# A helical minibinder against a Nocardia HTH domain protein

A tryptophan on one of the target's helices, with a phenylalanine and a leucine nearby, gave this binding site its most distinctive feature. From that hydrophobic cluster, a largely helical surface ran toward a tyrosine, several charged residues and neighbouring loops. The target was an HTH domain-containing protein from Nocardia, possibly represented by a single domain, and the binder was a 77-residue minibinder. Every structure and binding outcome reported here came from computation, not experiment.

Target sequence: MPRGIPRHVKGERVRIALVDARPNGLSAKRLADVTGLSPSQVRDGLVEIREESALAHGEPLVWSRANGYQLSEDPDAVRTYTGAIANAIHKRLIRLLKGTVLPFARMLPGGPWVDNAIAQLNAAIASLQMAIDITSATSAGAAQRSPTAKVAH

Starting binder sequence: MTEEEREILKFFRRILWGEVEEIRKSISNLIKRLRYLFRENPDLGNSEKGKKLLSRLENIFVAFDEMERILDEELRS

Folding the sequences together gives this model.
């Protein structure tokens, strides 16, 4: 199987499968079975849908353990998956700061580039924390409790 | 800075740029999803908190551009 299948072709095949499955979702494994793509190719297609379908204002891609991947307009599903995305970026920013920027800063003379990089990454981390907080909020009810959120992977 | 330190900084620059490019894409996707979510929930989207969040996320792109510019200047010095 050629590895040079363009990402947009993989994305279109995955998108068609998700459209055809509505209102149900599909796991990555079932996507591979239905599309004939390898697991790696399905993953590439899902990345394409996530990055381009959101751009096209179509139906947002969401994921849940119960339903797999879906093109869905359900506000709770969209909010939950948006929070999962925000959390993933937050973790990636922390890893960049602690795992890359700070170690290189120790090997090099200090200066404006180090100070700026640390400040900018900490600010970005705080902004992503705000995104996480906003997407994890629940409607107020009679009981005031912390939400019992499960983040889908 | 020594010649060795400059080579280390060049290597760091390559690694940083690769990670920053992927993070930019992810943040762009997040912003689009948040705009969709706020459109479906106008009370949140019109709130000061919602507006502030979108502004802060957009500012990350400016911040990353500045960070890269400062690093490039350091490499030229």
């Amino acid at each position: 199987m050629p590895r040079g299948i363009p990402r947009h072709v993989k994305g279109e095949r995955v998108r068609i499968a998700l459209v055809d499955a509505r209102p149900n979702g599909l796991s990555a494994k079932r996507l591979a079975d239905v599309t004939g793509l390898s697991p790696s190719q399905v993953r590439d297609g899902l990345v394409e849908i996530r990055e381009e379908s959101a751009l096209a204002h179509g139906e947002p891609l969401v994921w849940s353990r119960a339903n797999g991947y879906q093109l869905s307009e359900d506000p709770d599903a969209v909010r939950t998956y948006t929070g999962a995305i925000a959390n993933a970026i937050h973790k990636r920013l922390i890893r960049l700061l602690k795992g890359t920027v700070l170690p290189f800063a120790r090997m090099l003379p200090g200066g404006p580039w180090v100070d700026n990089a640390i400040a900018q990454l900490n600010a970005a981390i705080a902004s992503l924390q705000m995104a996480i907080d906003i997407t994890s909020a629940t409607s107020a009810g009679a009981a005031q409790r912390s939400p019992t959120a499960k983040v889908a992977h | 800075m020594t010649e060795e330190e400059r080579e280390i900084l060049k290597f760091f620059r390559r690694i940083l740029w690769g990670e920053v490019e992927e993070i930019r894409k992810s943040i762009s996707n997040l912003i689009k999803r948040l705009r969709y979510l706020f459109r479906e929930n106008p009370d949140l989207g019109n709130s000061e908190k919602g507006k502030k969040l979108l502004s802060r996320l957009e500012n990350i792109f400016v911040a990353f551009d500045e960070m890269e510019r400062i690093l490039d200047e350091e490499l030229r010095s």

The binder engaged the target mainly through two long helices, the first and third, linked by way of a short second helix. Each step made substitutions in the working design, meaning the best binder up to that point, and was compared with it. All substitutions refer to the binder.

## The aromatic cluster and the two long helices

In step 1, I8N and E19D were predicted to leave binding about unchanged. On the first helix, I8 had rested against target F104 and L108, whereas the polar asparagine reached only L108. The shorter aspartate at position 19 stayed beside target L96 but lost the salt bridge to target R92. Neither lost contact appeared essential, and the starting sequence remained the working design.

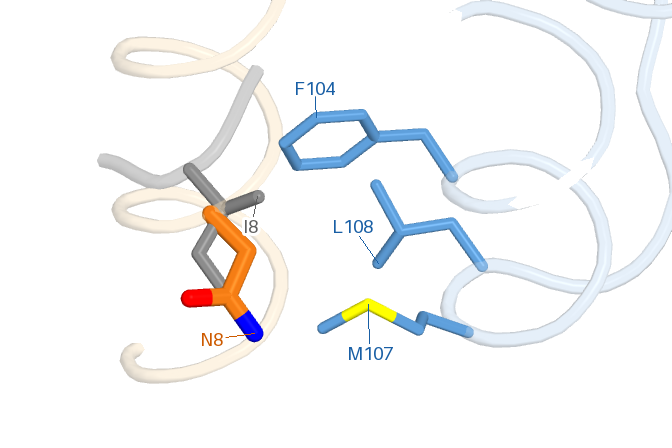
I8N near target F104, M107 and L108, with the old side chain in gray, the new one in orange and target residues in blue. In every panel, a dashed line is a polar contact in that particular model; only those that persist from model to model count as bonds in the text.

Step 2, L53Y with L71A, was likely a setback for predicted binding and was discarded. On the third helix, L53 had fitted among target M130, A131 and I134, but tyrosine retained only A131. Alanine at position 71 still met target W113. Elsewhere, binder L16 gained contact with W113, while E5 left target P109 and R56 lost its hydrogen bond to target S127. A rigid phenol may have fitted poorly where leucine had sat, although the smaller side chain at 71 could also have been responsible.

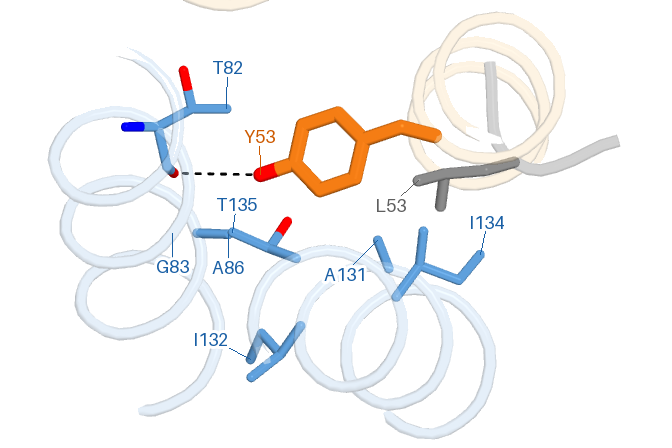
L53Y among target residues including A86, A131, I134 and T135.

The F12L and L16M variant of step 3 was expected to keep the affinity of the working design. Binder F12 had lain among target T100, V101, F104 and W113, and leucine preserved all but V101. Methionine at position 16 moved from target L96 to V101, possibly compensating. Binder R33 also came close to the like-charged target R50. The pair was not retained.

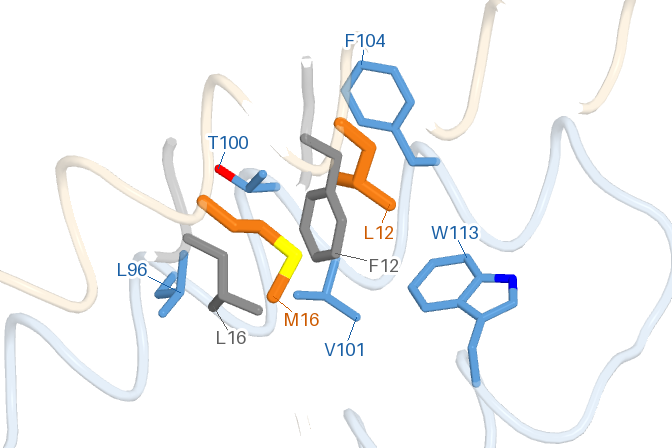
F12L and L16M beside target L96, T100, V101, F104 and W113.

## The target loops and both ends of the first helix

For step 4, the prediction was that K32R and Y36W made little difference to binding. Late in the first helix, arginine lay against target L55 as lysine had. Tryptophan kept the tyrosine's contacts with target P60 and V78, reached E73, and formed a hydrogen bond to the backbone of G58. Binder R33 again approached target R50. The added contacts brought no evident net benefit, and the working design stood.

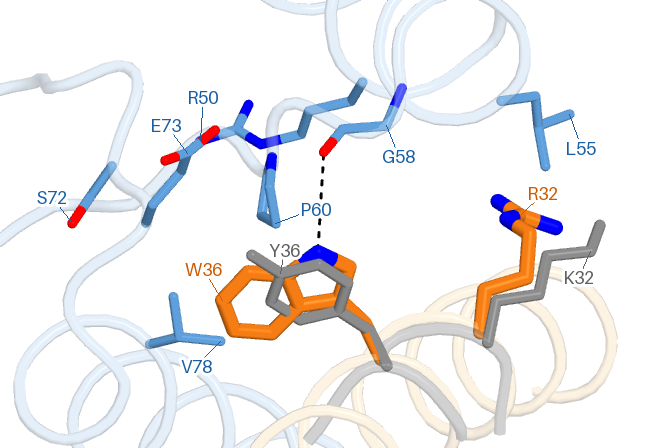
Y36W and K32R with target L55, G58, P60, E73 and V78.

Step 5 paired E5D with K32R and was likely neutral for modelled binding. Near the start of the first helix, aspartate preserved the glutamate's contacts with target L108 and P109, while R32 again met target L55. Both substitutions conserved charge as well as contacts, and neither was kept.

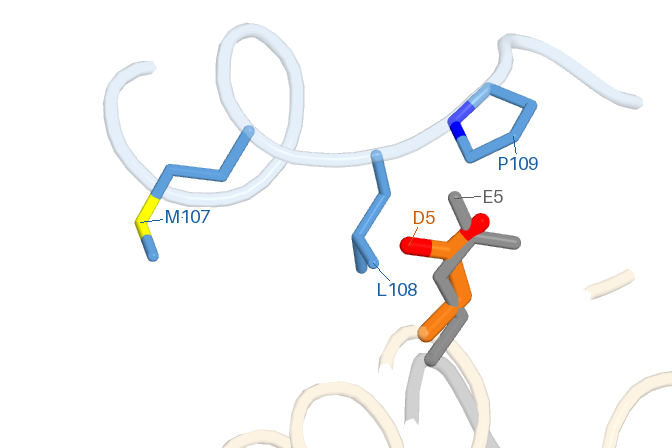
E5D beside target M107, L108 and P109.

In step 6, the R33Q and L71F variant was predicted to match the working design in affinity and was set aside. Binder R33 had hydrogen-bonded to the backbone of target L61 and leaned against Y81 and I85. Glutamine exchanged these for contact with T82. Phenylalanine at 71 stayed against target W113, and binder I8 lost target F104. The arginine seemed dispensable, perhaps because its hydrogen bond was offset by the cost of a positive charge near target R50.

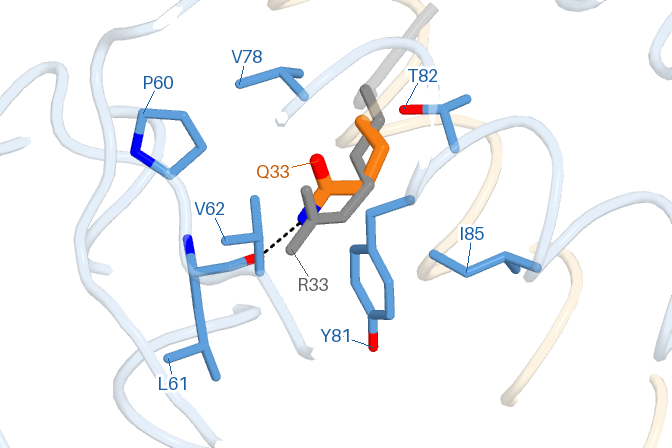
R33Q among target L61, V78, Y81, T82 and I85.

## The margins of the hydrophobic face

Binding was computed to be essentially unaltered by I15E and K25R in step 7. Binder I15 had touched target F104, but glutamate found no lasting partner. Position 25, previously clear of the target, now grazed E51, and binder E22 gained a salt bridge with target R92. That ion pair may have balanced the lost hydrophobic contact. Neither substitution was adopted.

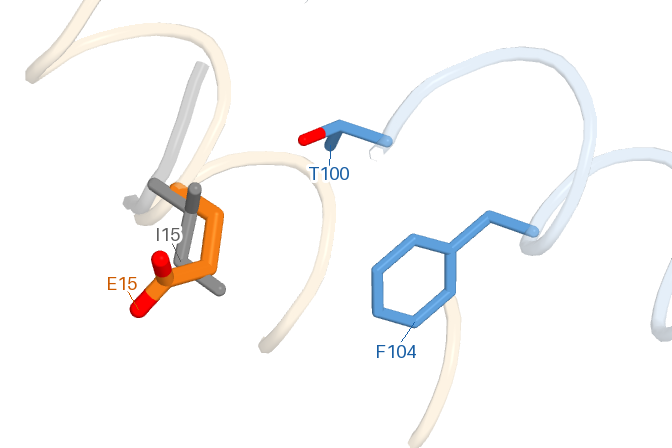
I15E near target T100 and F104.

E5A with L16V, in step 8, was likely a wash in predicted binding and went no further. Alanine lost target P109 and only brushed L108. Valine maintained the contact of position 16 with target L96, although binder I15 slipped away from target F104. This edge of the interface appeared to tolerate smaller side chains.

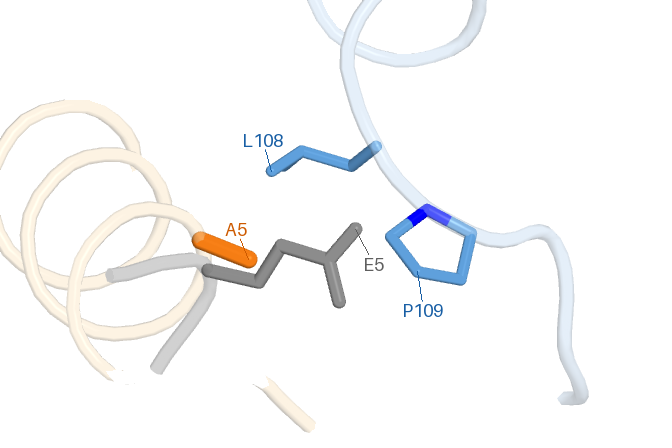
E5A beside target L108 and P109.

The step 9 variant, L9I with R56K, was expected to bind about as tightly as the working design, which stayed in place. Isoleucine met target L108 and W113 just as leucine had. On the third helix, lysine retained target M130 but lost the arginine's hydrogen bond to S127, suggesting that this bond contributed little.

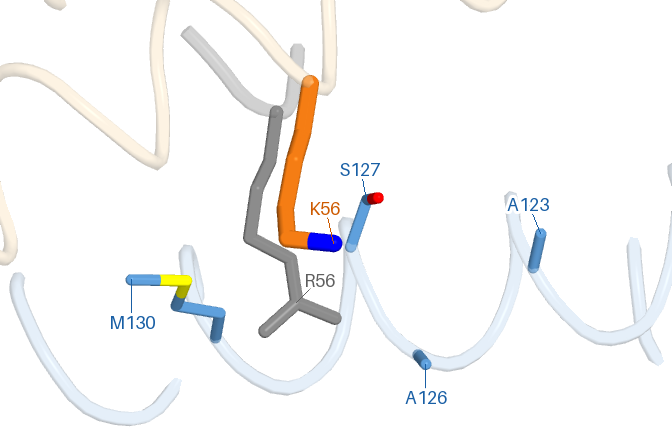
R56K with target A123, A126, S127 and M130.

## The surface around target R50 and Y81

In step 10, N29E and R33L were predicted to strengthen binding. On the first helix, N29 had only skimmed target R50, A54 and I85. Glutamate formed a salt bridge with R50 and a hydrogen bond to Y81. One helical turn along, leucine gave up the arginine's bond to the target L61 backbone and settled against Y81 and T82. Binder Y36 also gained a hydrogen bond to the backbone of target E73, while R56 lost contact with target M130.

The pair plausibly improved charge complementarity, supplying an acid for R50 while replacing a nearby positive charge with a nonpolar group. Removing that charge had not sufficed in step 6, but neither new substitution was tested alone, so the gain belonged to the pair. Both entered the working design.

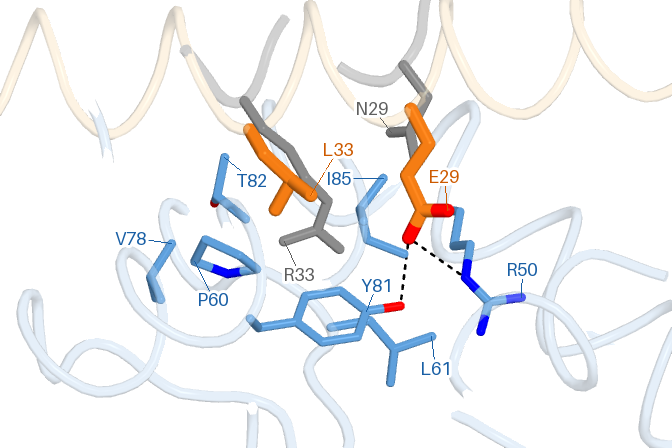
R33L and N29E with target R50, L61, Y81, T82 and I85.

## The second and third helices and the edge of the cluster

Step 11, L44A with L71M, was likely of no consequence for predicted binding and was not retained. In the short second helix, L44 had made only glancing contact with target I134, which alanine lost. Methionine at 71 lay against target W113, as leucine and phenylalanine had, consistent with an accommodating hydrophobic position.

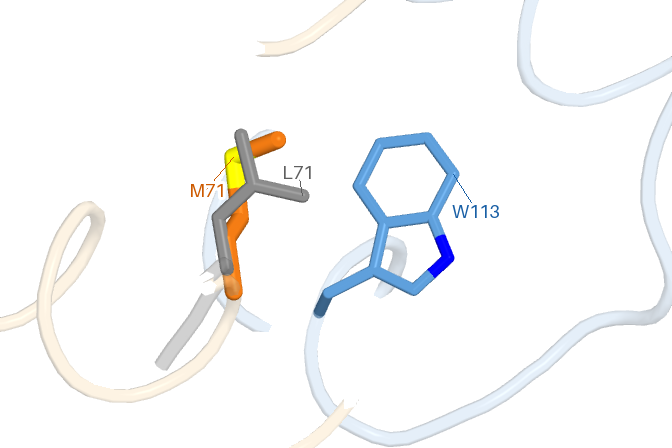
L71M beside target W113.

The E5D and E66R variant of step 12 was computed to hold roughly the same affinity, leaving the working design as it was. Aspartate again kept target L108 and P109. On the third helix, E66 had lightly touched target N116, and arginine skimmed both N116 and Q120. Binder K32 gained contact with target L55. The charge reversal at 66 probably mattered little because that position was so weakly engaged.

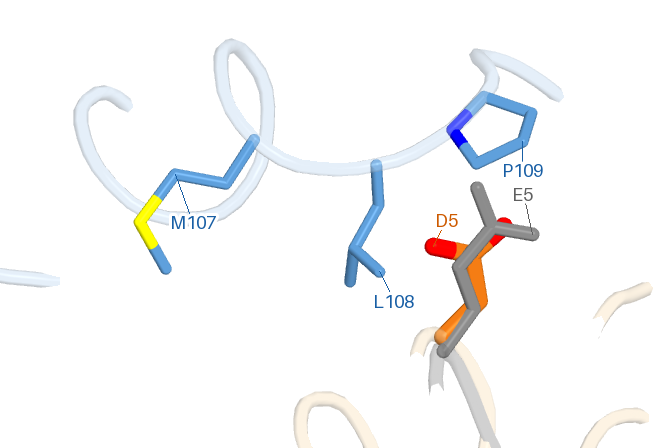
E5D next to target M107, L108 and P109.

For step 13, I8M and R56A were predicted to have little effect on binding and were not adopted. Methionine reproduced the contacts that isoleucine now made with target F104, M107 and L108. Alanine could not hydrogen-bond to target S127 and only just reached it, and binder Y36 lost its bond to the target E73 backbone. As in step 9, the S127 bond appeared expendable.

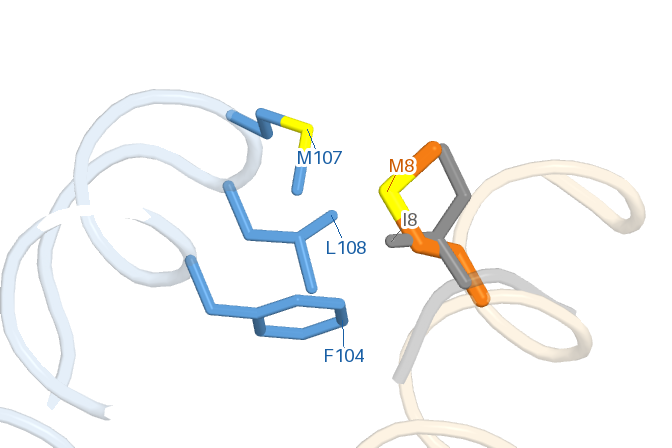
I8M against target F104, M107 and L108.

Step 14 combined E19D with M67Q and was likely an even exchange in modelled binding, so neither was kept. Unlike in step 1, aspartate preserved the salt bridge with target R92 as well as the L96 contact. On the third helix, glutamine stayed against target A117 and added hydrogen bonds to N116 and the backbones of W113 and A117. These may only have repaid the cost of taking a polar amide out of water.

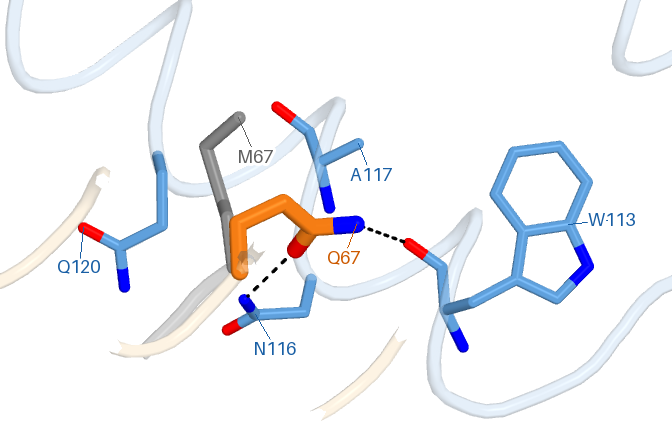
M67Q among target W113, N116, A117 and Q120.

## The loop-lined patch and the surroundings of target W113

The Y36W and E74A variant of step 15 was predicted to gain affinity for the target. Tryptophan kept target P60 and V78, lay along E73 and P75, and hydrogen-bonded to the G58 backbone where tyrosine had bonded to that of E73. Near the end of the third helix, E74 had rested against target W113, which alanine scarcely reached.

The broad indole may have covered the proline-bearing patch more fully, and removing a carboxylate beside W113 may also have helped. However, Y36W had been neutral in step 4, with a different partner and before N29E and R33L, so it could not be credited alone. Both substitutions were carried forward.

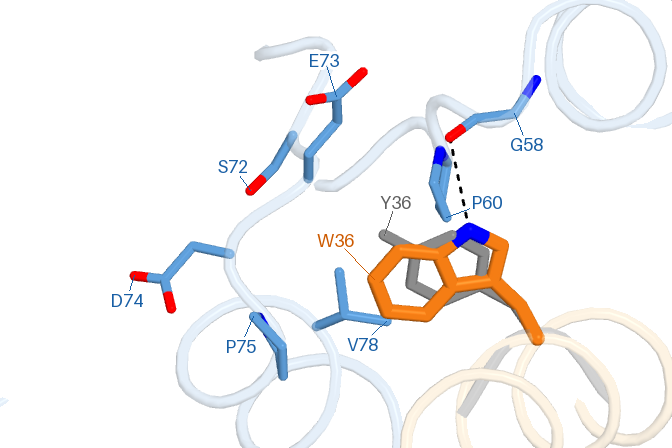
Y36W with target G58, P60, E73, P75 and V78.

In step 16, the prediction for R39L and E66K was essentially unchanged binding, and the working design stood. Position 39, late in the first helix, remained clear of the target with either residue. Lysine at 66 grazed target N116 and Q120 as glutamate did, again pointing to a peripheral position.

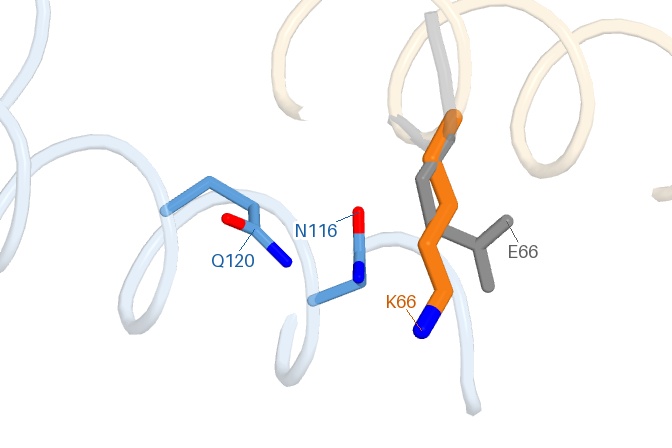
E66K near target N116 and Q120.

L9V with F12I, in step 17, was likely a wash for predicted affinity and was not kept. Valine lost target W113 and only brushed L108. Isoleucine retained target F104 and W113 but not T100 or V101. Binder I15 picked up T100, while I70 lost target P112. The contacts did not readily explain why such thinning was tolerated.

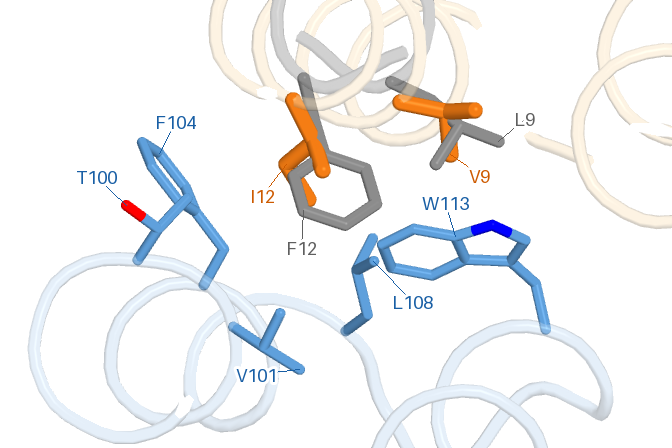
F12I and L9V with target T100, V101, F104, L108 and W113.

The K32H and W36N variant of step 18 was expected to lose affinity for the target and was rejected. Binder K32 had by now been hydrogen-bonding to the backbone of target E51, whereas histidine lay against L55. Asparagine at 36 retained only target P60, losing the G58 bond and the contacts with E73, P75 and V78. Binder L37 also withdrew from target V78 and T82. Removing the large ring probably loosened this end of the helix, although K32H may have contributed.

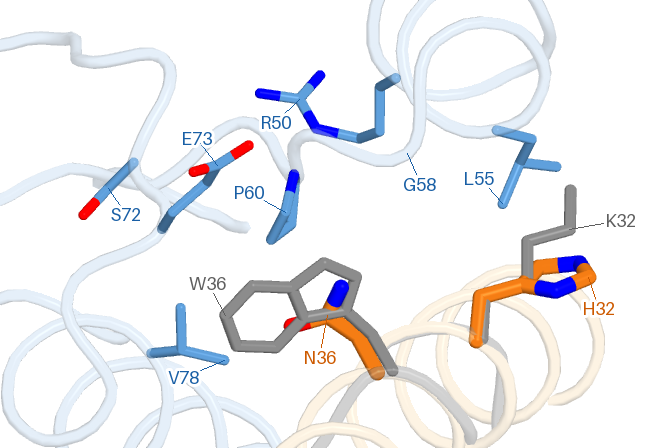
W36N and K32H with target L55, G58, P60, E73 and V78.

In step 19, F12W and L34A were predicted to leave binding much as it was, and they were not retained. Tryptophan preserved the phenylalanine's contacts with target T100, V101, F104 and W113 and added a hydrogen bond to the T100 backbone. Alanine at 34 lost target T82, and binder I70 lost target P112. Gains and losses may have cancelled, or each may have been minor.

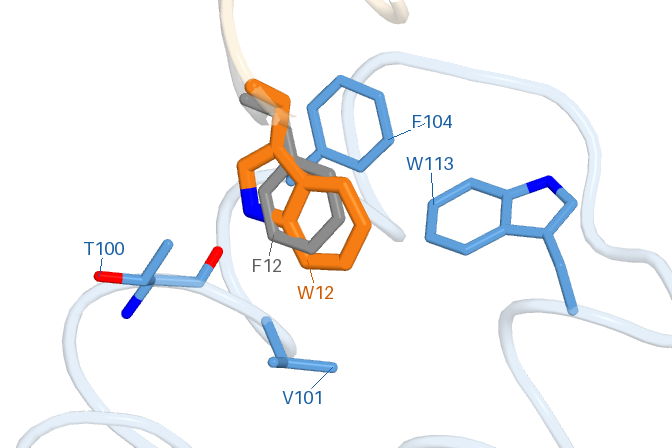
F12W among target T100, V101, F104 and W113.

## The resulting interface

The best design overall was that of step 15, carrying N29E, R33L, Y36W and E74A. It was predicted to bind better than the starting sequence, with a confidently modelled interface.

Final binder sequence: MTEEEREILKFFRRILWGEVEEIRKSISELIKLLRWLFRENPDLGNSEKGKKLLSRLENIFVAFDEMERILDEALRS

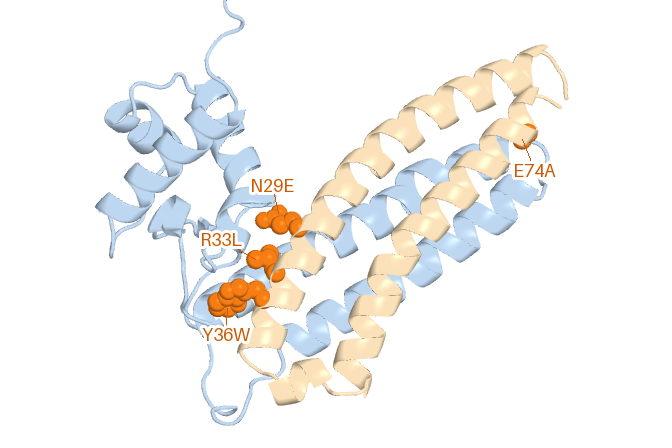
The final complex, with the target in pale blue, the binder in pale orange and side chains that differ from the start as orange spheres.

The predictions favored an extended hydrophobic face with selected polar partners. Binder I8, L9, F12, I70 and L71 covered the target's F104, L108 and W113 cluster, where the exact side chain seemed flexible: position 12 accepted leucine, isoleucine or tryptophan. Binder I23, I27 and L30 met target I89 and L93, and L53 lay against target M130, A131 and I134. Of this latter group only L53 was varied, so the others' importance was inferred from structure alone.

The predicted gains came from an acid at 29 facing target R50 and Y81 together with leucine at 33, and from tryptophan at 36 over the loop-lined patch together with alanine at 74. The models gave little reason to optimize positions 5, 39, 44, 56 or 66, and added hydrogen bonds were not reliably rewarded. They argued against tyrosine at 53 combined with alanine at 71, and against a small polar residue at 36 combined with histidine at 32. What they favored most was a binder that answered target R50 with negative charge, laid a broad aromatic ring against target P60, P75 and V78, and kept the hydrophobic contacts of both long helices.